The target is an HTH HARE-type domain-containing protein from Planctomycetaceae.

Target sequence: MSEAAENLSVAELQQMLKKQQSRMNQLQKRRERLIEQIQEIDTEIAEISGGGETGNVRFRNSQSLEEVICDVLAKNKKGLGLAELTAAVEKTGYQSGSNNFKNVVYQNVYKSEHVTRDEKTGKYVLA

Starting antibody Fv: VH: QVQLVQSGAEVKKPGASVKVSCKASGYNIKDYYIHWVRQAPGQGLEWMGYINPRKGTTKYNEKFKGKATMTSDTSASTAYMELSSLRSDDTAVYYCARPIPGSHAFGYWGQGTTVTVSS VL: DIVMTQSPSTLSASVGDRVTITCKASQSVSNLLAWYQQKPGKAPKLLISDASKLQSGVPSRFSGSGSGTEFTLTISSLQPDDFATYFCQQYKSAITTFGQGTKLEIK

This is the structural model for those sequences.
């Protein structure tokens, strides 16, 4: 049995593994960029989502996301954390096509003039 | 790809001020908080505060009130932190950081800006 | 402010070891805790968010657990690339705070 033959096989396998790892890293970076773009689009859709019809698209929500959030927070005056707020909004039946609805809610409260984050508790409350 | 690129190292004398910049790319700077974190030589991480670039509102760690001033220029996609009345114990690396989507965990960091205060 | 206390402050270990780092909060932070890795001269890198959510591109040998006041970061089989300083961070409060750090050194 030859160590030279074993070494060539090991070296070839190592090179193939490095190439596959590099390709996987490239695909992961591309996937991350696309996910961030989708999240930005989802946030924009949520900002215009509400009652009525817009061209060829029908939205089933009777209120905008901000309106629903404010209603939820009015019923929860001590405030809600981001995860709790997201769950409470989902319980109202608010419809979203987002794969990351928590981020859609986050962006809404980040941008809203009607919601603030309490400094001590970190919970969201009406401003 | 989200990037935060900070201004270069600074050497200052006691009593001077310094303004560190943090240029954001790969996203809209108005959509996320920018946090500032300090690290003194051989020490841990210390949160200094944040700015909301959309609203211009800030929150400071009480330790840094009066020392640090955080601002932003959204048209330049840049956040700033100014340190005033520098002392030798302000010598540190200063980082800007941004949260990951849907969280307050810091997924994106600038490379750091070393500020050295010496006579 | 919520004080985050890490233990140990320094840990010596060998490649292949299982390593556990503990972070203790002075009050409940729910699951709102992150772990960071920092190498000399580099910015911190987010490893884990929400106590246990592994970030993209982080090796699966890293795991996080805990809730409330006590949290752990585990490295199941230590690799040469893992020698670094590790920090926890709570973000339950708008005044976010870090642990003092745990330096993981080669034995």
């Amino acid at each position: 049995m030859s160590e030279a033959a074993e070494n060539l096989s090991v070296a070839e396998l190592q090179q193939m593994l490095k190439k596959q790892q590099s390709r996987m890293n490239q695909l992961q970076k591309r996937r991350e960029r696309l996910i961030e773009q989708i999240q930005e689009i989802d946030t924009e859709i949520a900002e215009i989502s509400g009652g009525g019809e817009t061209g060829n698209v029908r939205f089933r929500n009777s209120q905008s996301l901000e309106e629903v959030i404010c209603d939820v927070l009015a019923k929860n005056k001590k405030g809600l954390g981001l995860a709790e707020l997201t769950a409470a909004v989902e319980k109202t039946g608010y419809q979203s096509g987002s794969n990351n609805f928590k981020n859609v809610v986050y962006q809404n409260v980040y941008k809203s003039e009607h919601v603030t984050r309490d400094e001590k508790t970190g919970k969201y409350v009406l401003a | 790809q989200v990037q935060l690129v900070q201004s270069g190292a600074e050497v200052k004398k006691p009593g001077a001020s310094v303004k560190v910049s943090c240029k954001a790319s790969g996203y809209n700077i108005k959509d996320y908080y920018i946090h500032w974190v300090r690290q003194a030589p051989g020490q841990g991480l210390e949160w200094m505060g944040y700015i909301n670039p959309r609203k211009g509102t800030t929150k400071y760690n009480e330790k840094f009130k009066g020392k640090a001033t955080m601002t932003s220029d959204t048209s330049a996609s840049t956040a700033y932190m100014e340190l005033s009345s520098l002392r030798s114990d302000d010598t540190a690396v200063y980082y800007c950081a941004r949260p990951i989507p849907g969280s307050h965990a810091f997924g994106y960091w600038g490379q750091g800006t070393t500020v050295t205060v010496s006579s | 402010d919520i004080v985050m206390t890490q233990s140990p402050s320094t840990l010596s270990a060998s490649v292949g070891d299982r390593v556990t780092i503990t972070c203790k909060a002075s009050q409940s932070v729910s699951n709102l805790l992150a772990w960071y890795q920092q190498k000399p001269g580099k910015a911190p890198k987010l490893l884990i968010s929400d106590a246990s959510k592994l970030q993209s591109g982080v090796p699966s040998r890293f795991s996080g657990s805990g809730s409330g006041t006590e949290f752990t970061l585990t490295i199941s089989s230590l690799q040469p690339d893992d020698f670094a300083t590790y920090f926890c961070q709570q973000y339950k409060s708008a005044i976010t705070t870090f642990g003092q750090g745990t330096k993981l050194e080669i034995k």

All structures and outcomes here are computed predictions, and none comes from a measurement.

## Trial 1: H:Pro53

The first substitution is H:proline 53 to glutamate (H: and L: mark the antibody's heavy and light chains, each numbered sequentially; unprefixed residues are the target's). The proline, in CDR-H2, only grazes Tyr110. The variant is predicted to bind far worse than the starting design, which remains the template, the best design so far. No reliable complex emerges, but the proline probably matters more for shaping the loop than for its slight contact.

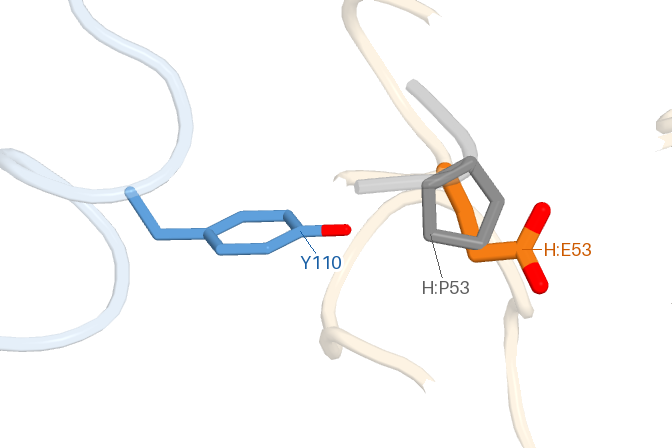
H:proline 53 to glutamate near Tyr110, overlaid on the template's pose, with the old side chain gray, the new one orange and target residues blue. In every panel, a dashed line is a polar contact in that particular model; a bond that most other predictions lack is treated as absent in the text.

## Trial 2: H:Lys55

The change of H:lysine 55 to glutamine affects a CDR-H2 residue that lies against Lys111 and hydrogen-bonds to the backbone of Tyr110 and Ser112. Much worse binding is predicted, and the template is kept. The variant's placement is uncertain. A positive amine may suit the backbone carbonyls at the end of this target helix better than a shorter, neutral amide.

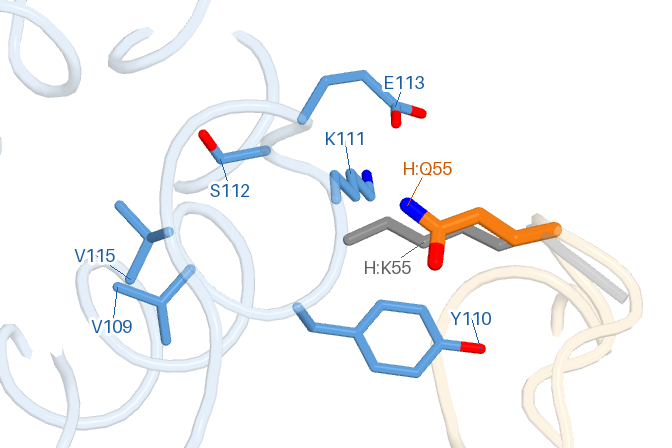
H:lysine 55 to glutamine, overlaid on the template's pose beside Tyr110, Lys111 and Ser112.

## Trial 3: H:Asn52

Also in CDR-H2, H:asparagine 52 to tyrosine replaces a side chain that both rests on Tyr110 and hydrogen-bonds to it. This design is predicted to bind far worse and is set aside. Its contacts cannot be assigned, though a bulky ring plausibly crowds Tyr110 where the small amide fits.

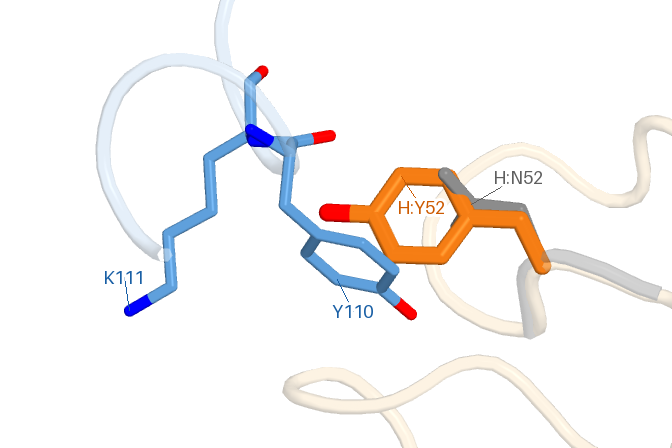
H:asparagine 52 to tyrosine, overlaid on the template's pose with Tyr110 and Lys111.

## Trial 4: L:Ala94

In CDR-L3, the substitution is L:alanine 94 to valine. The alanine sits against Arg117 and Glu119 and shares a backbone-to-backbone hydrogen bond with the latter. The variant is predicted to bind far better and becomes the template. Valine touches the same two residues, although the hydrogen bond drops out of this model. Its extra methyl groups likely cover the aliphatic parts of their side chains more fully.

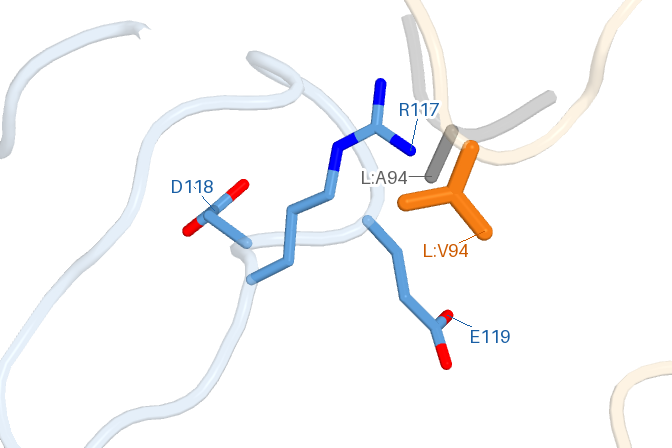
L:alanine 94 to valine, with Arg117, Asp118 and Glu119.

## Trial 5: H:Arg54

Changing H:arginine 54 to aspartate reverses a charge in CDR-H2. The arginine leans on Tyr110 and Lys111, bringing its positive charge close to the lysine's. The prediction is for far worse binding, so the arginine stays. No dependable pose results. Although aspartate removes the repulsion, it may be too short to preserve the packing and costly to shield from water.

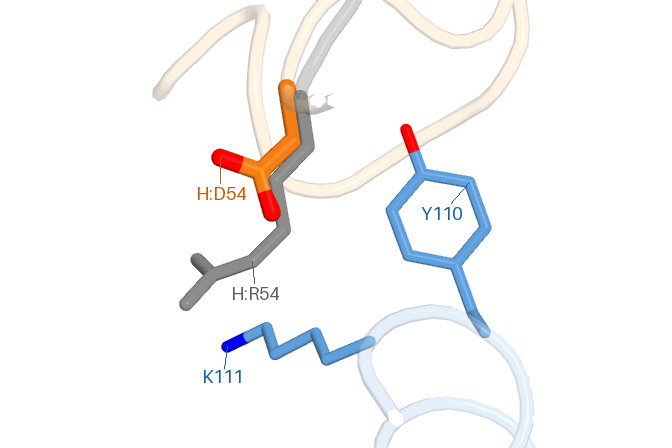
H:arginine 54 to aspartate, superposed on the template's pose beside Tyr110 and Lys111.

## Trial 6: H:Lys55 and H:Ser103

This trial combines H:lysine 55 to histidine with H:serine 103 to tyrosine. The lysine contacts Lys111 and bonds to the backbone of Tyr110 and Ser112, while the serine, in CDR-H3, just brushes Tyr106. The double variant is predicted to bind much worse, and neither change is kept. It has no well-defined complex. Lost lysine bonds, as suspected in trial 2, or crowding by the new tyrosine could be responsible, but the two cannot be separated.

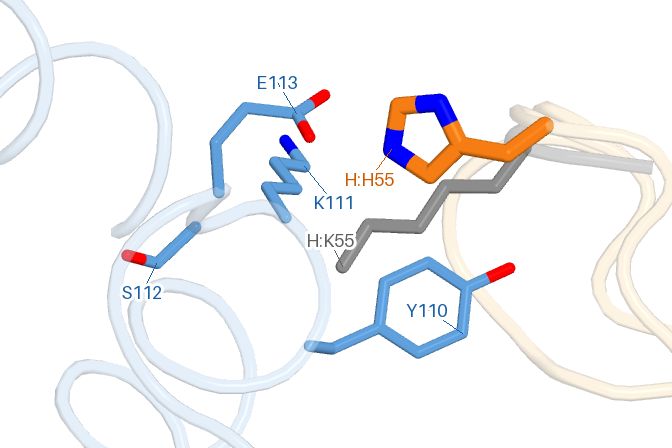
H:lysine 55 to histidine, superposed on the template's pose with Tyr110, Lys111, Ser112 and Glu113.

## Trial 7: L:Ser56

The substitution L:serine 56 to tyrosine enlarges a CDR-L2 residue that makes only marginal contact with Glu32. Predicted binding is about the same, and the template stands. The tyrosine reaches Gln28 and Arg31, and H:Gln1 now meets Lys29. These added contacts may be too peripheral and exposed to contribute much.

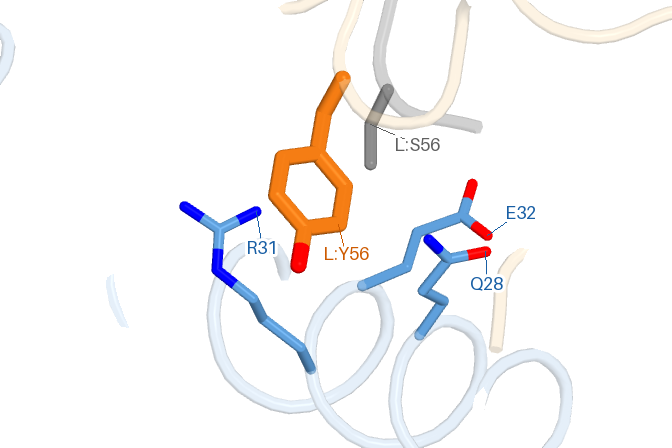
L:serine 56 to tyrosine, with Gln28, Arg31 and Glu32.

## Trial 8: H:Tyr32

In CDR-H1, H:tyrosine 32 to arginine alters a residue whose backbone hydrogen-bonds to Tyr110. The resulting design is predicted to bind far worse and is dropped. It cannot be placed on the target with confidence. Arginine has the same backbone groups, so the loss may reflect a need for the ring to support the loop, or a poorly tolerated charge.

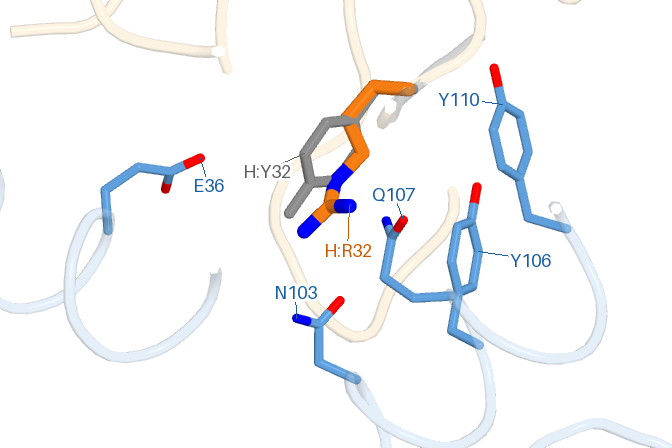
H:tyrosine 32 to arginine, laid onto the template's pose among Glu36, Asn103, Tyr106, Gln107 and Tyr110.

## Trial 9: H:Ser103

Here H:serine 103 to valine is the only change, at the CDR-H3 position that lightly touches Tyr106. With valine, the antibody is predicted to bind much worse, leaving the template unchanged. The bound geometry is unresolved, and the serine's faint contact does not explain so large an effect. A nonpolar side chain branched next to the backbone might distort the loop.

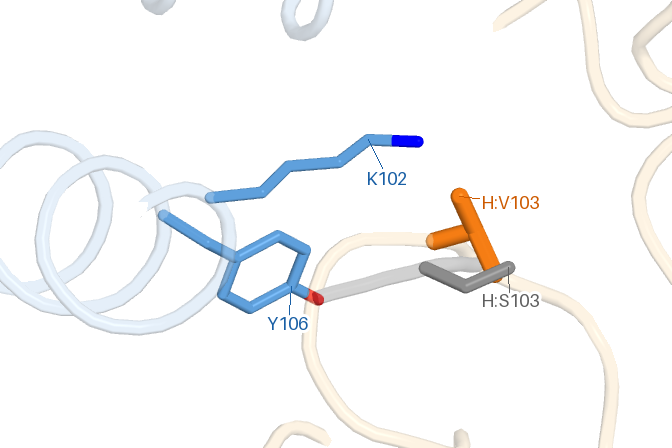
H:serine 103 to valine, laid onto the template's pose near Lys102 and Tyr106.

## Trial 10: H:Arg98

At the base of CDR-H3, H:arginine 98 to leucine replaces a salt-bridge partner of Glu36. Binding is predicted to be far worse, and the substitution is not retained. There is no trustworthy model of the new interface. Leucine cannot pair with the carboxylate, and it may also support the loop less well.

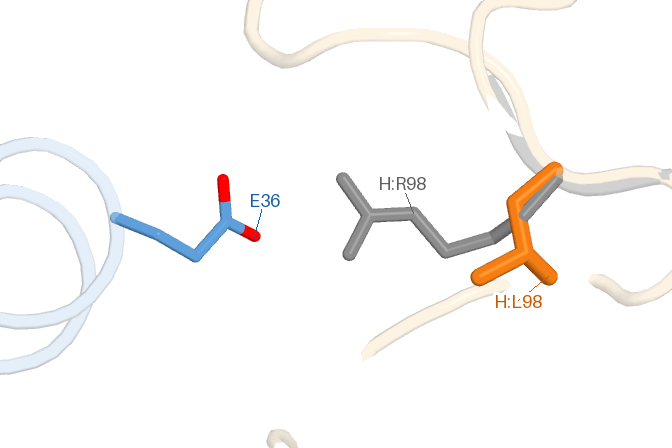
H:arginine 98 to leucine, overlaid on the template's pose with Glu36.

## Trial 11: L:Ser93

The substitution L:serine 93 to arginine falls in CDR-L3, where the serine skims Arg117, Glu119 and Lys120. This variant is predicted to bind much worse, so serine remains. The new contacts are undetermined. Arginine's bulk, or repulsion from Arg117 and Lys120, could outweigh any attraction to Glu119.

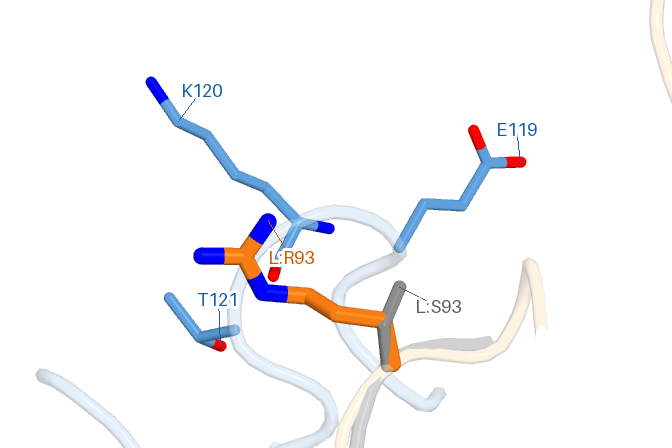
L:serine 93 to arginine, superposed on the template's pose near Glu119, Lys120 and Thr121.

## Trial 12: H:Arg54

With H:arginine 54 to tyrosine, the change again concerns the residue lying against Tyr110 and the like-charged Lys111. The design is predicted to bind better and becomes the template, with L:Val94 carried along. The tyrosine keeps both packing contacts. Nearby, H:Tyr33 gains contact with Tyr106, and H:Asn52 gains a hydrogen bond to the Tyr110 backbone as H:Lys55 loses its own. Taken with the aspartate result, this suggests that relieving the repulsion helps provided a large packing surface remains.

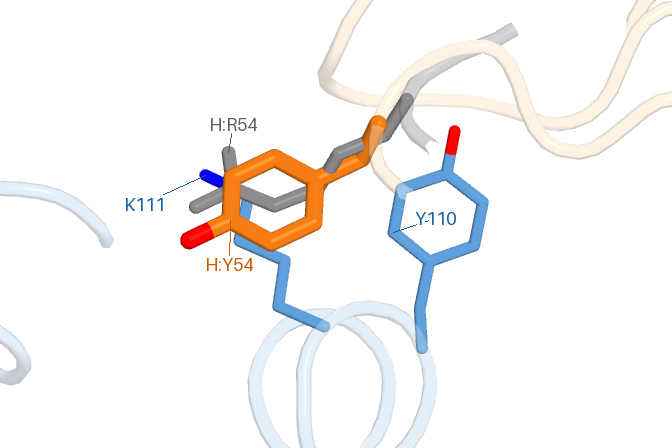
H:arginine 54 to tyrosine, with Tyr110 and Lys111.

## Trial 13: H:Lys30

In CDR-H1, H:lysine 30 to leucine changes a residue that hydrogen-bonds to Tyr110 through its backbone. Far worse binding is predicted, and the lysine is retained. The variant yields no convincing complex, and the known contact does not explain the result, since leucine could in principle make the same bond.

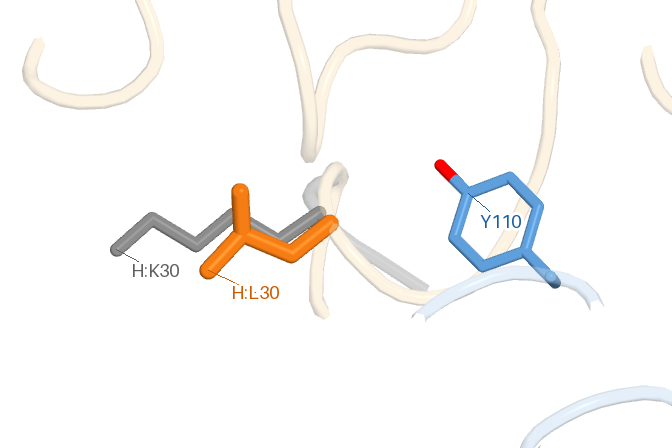
H:lysine 30 to leucine, laid onto the template's pose beside Tyr110.

## Trial 14: H:Tyr108

Changing H:tyrosine 108 to glycine removes a CDR-H3 side chain that hydrogen-bonds to Glu36. The variant is predicted to bind about as well as the template, which is kept. Glycine makes no persistent contact with the target, so this hydrogen bond appears dispensable, perhaps because water readily replaces it.

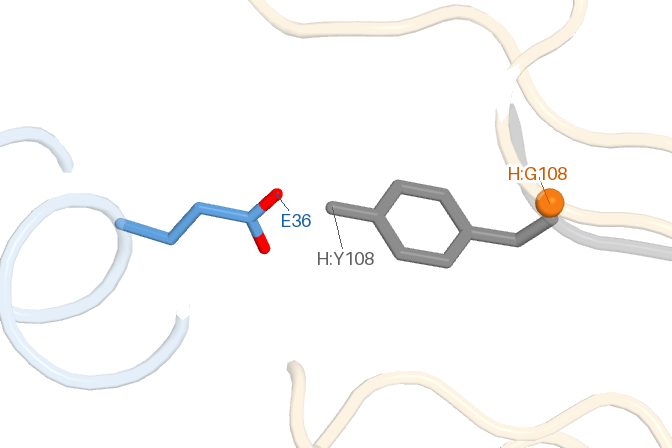
H:tyrosine 108 to glycine, with Glu36.

## Trial 15: H:Ser103 and L:Lys53

This trial pairs H:serine 103 to asparagine with L:lysine 53 to threonine. The serine grazes Tyr106, whereas the lysine, in CDR-L2, has no lasting target contact. The pair is predicted to bind better, and both substitutions enter the template. H:Asn103 lightly touches Leu82, Lys102 and Tyr106, L:Thr53 makes no stable contact, and L:Val94 gains a backbone-to-backbone hydrogen bond with Glu119. Asparagine may suit the loop better than valine does, or removing a positive charge may ease the approach to a lysine-rich surface. Neither substitution is tested alone, so neither can be given the credit.

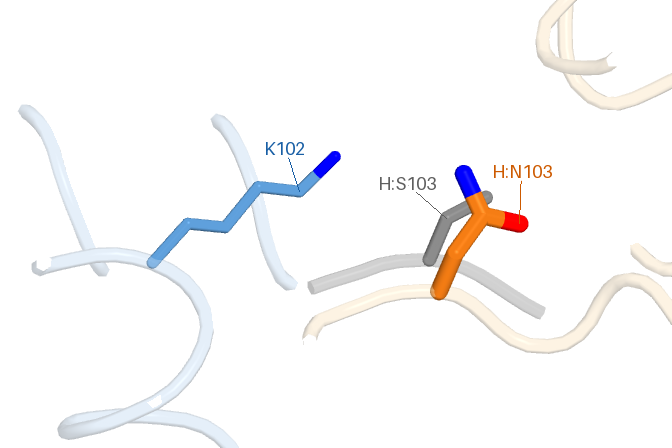
H:serine 103 to asparagine, with Lys102.

## Resulting design and target preferences

The best design of the series carries L:alanine 94 to valine, H:arginine 54 to tyrosine, H:serine 103 to asparagine and L:lysine 53 to threonine. It is predicted to bind far better than the starting design, and its interface is modelled with confidence.

Final sequence: VH: QVQLVQSGAEVKKPGASVKVSCKASGYNIKDYYIHWVRQAPGQGLEWMGYINPYKGTTKYNEKFKGKATMTSDTSASTAYMELSSLRSDDTAVYYCARPIPGNHAFGYWGQGTTVTVSS VL: DIVMTQSPSTLSASVGDRVTITCKASQSVSNLLAWYQQKPGKAPKLLISDASTLQSGVPSRFSGSGSGTEFTLTISSLQPDDFATYFCQQYKSVITTFGQGTKLEIK

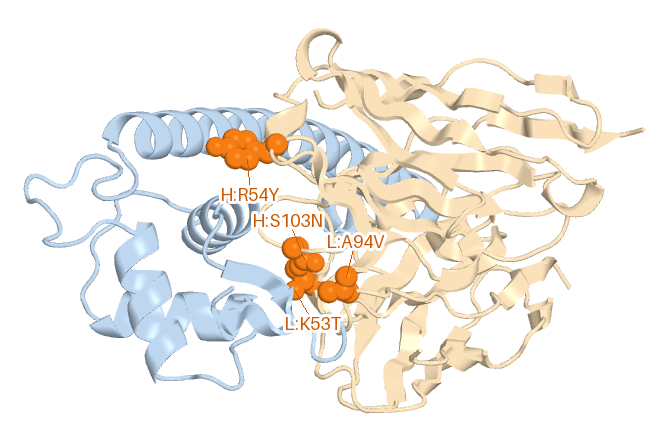
The whole final complex, with the target pale blue, the antibody pale orange and side chains that differ from the start as orange spheres.

The predictions favor a binder that closely surrounds the helix end at Tyr110 and Lys111. In CDR-H2, that means a small amide at H:52, proline at H:53, a large neutral aromatic at H:54 and lysine at H:55 to reach the target backbone. In CDR-H1, H:Lys30 and H:Tyr32 are best kept, even though their hydrogen bonds use backbone atoms.

At Arg117 and Glu119, the models prefer valine to alanine at L:94, with a small serine beside it at L:93. H:103 appears to suit a compact polar residue, with asparagine favored in combination with L:Thr53. Arginine is preferred to leucine at H:98, although its salt bridge to Glu36 is not among the final contacts.

The final model also pairs H:Asp31 with Lys111, H:Lys59 with Glu119 and L:Asp50 with Lys102, and sets H:His104 against Tyr106 and Arg117, but no trial tests these positions. Adding contacts at L:56 or removing one at H:108 makes little predicted difference. The predictions argue against acidic residues at H:53 and H:54, a bulky ring at H:52, arginine at H:32 or L:93, leucine at H:30, glutamine at H:55 and valine at H:103.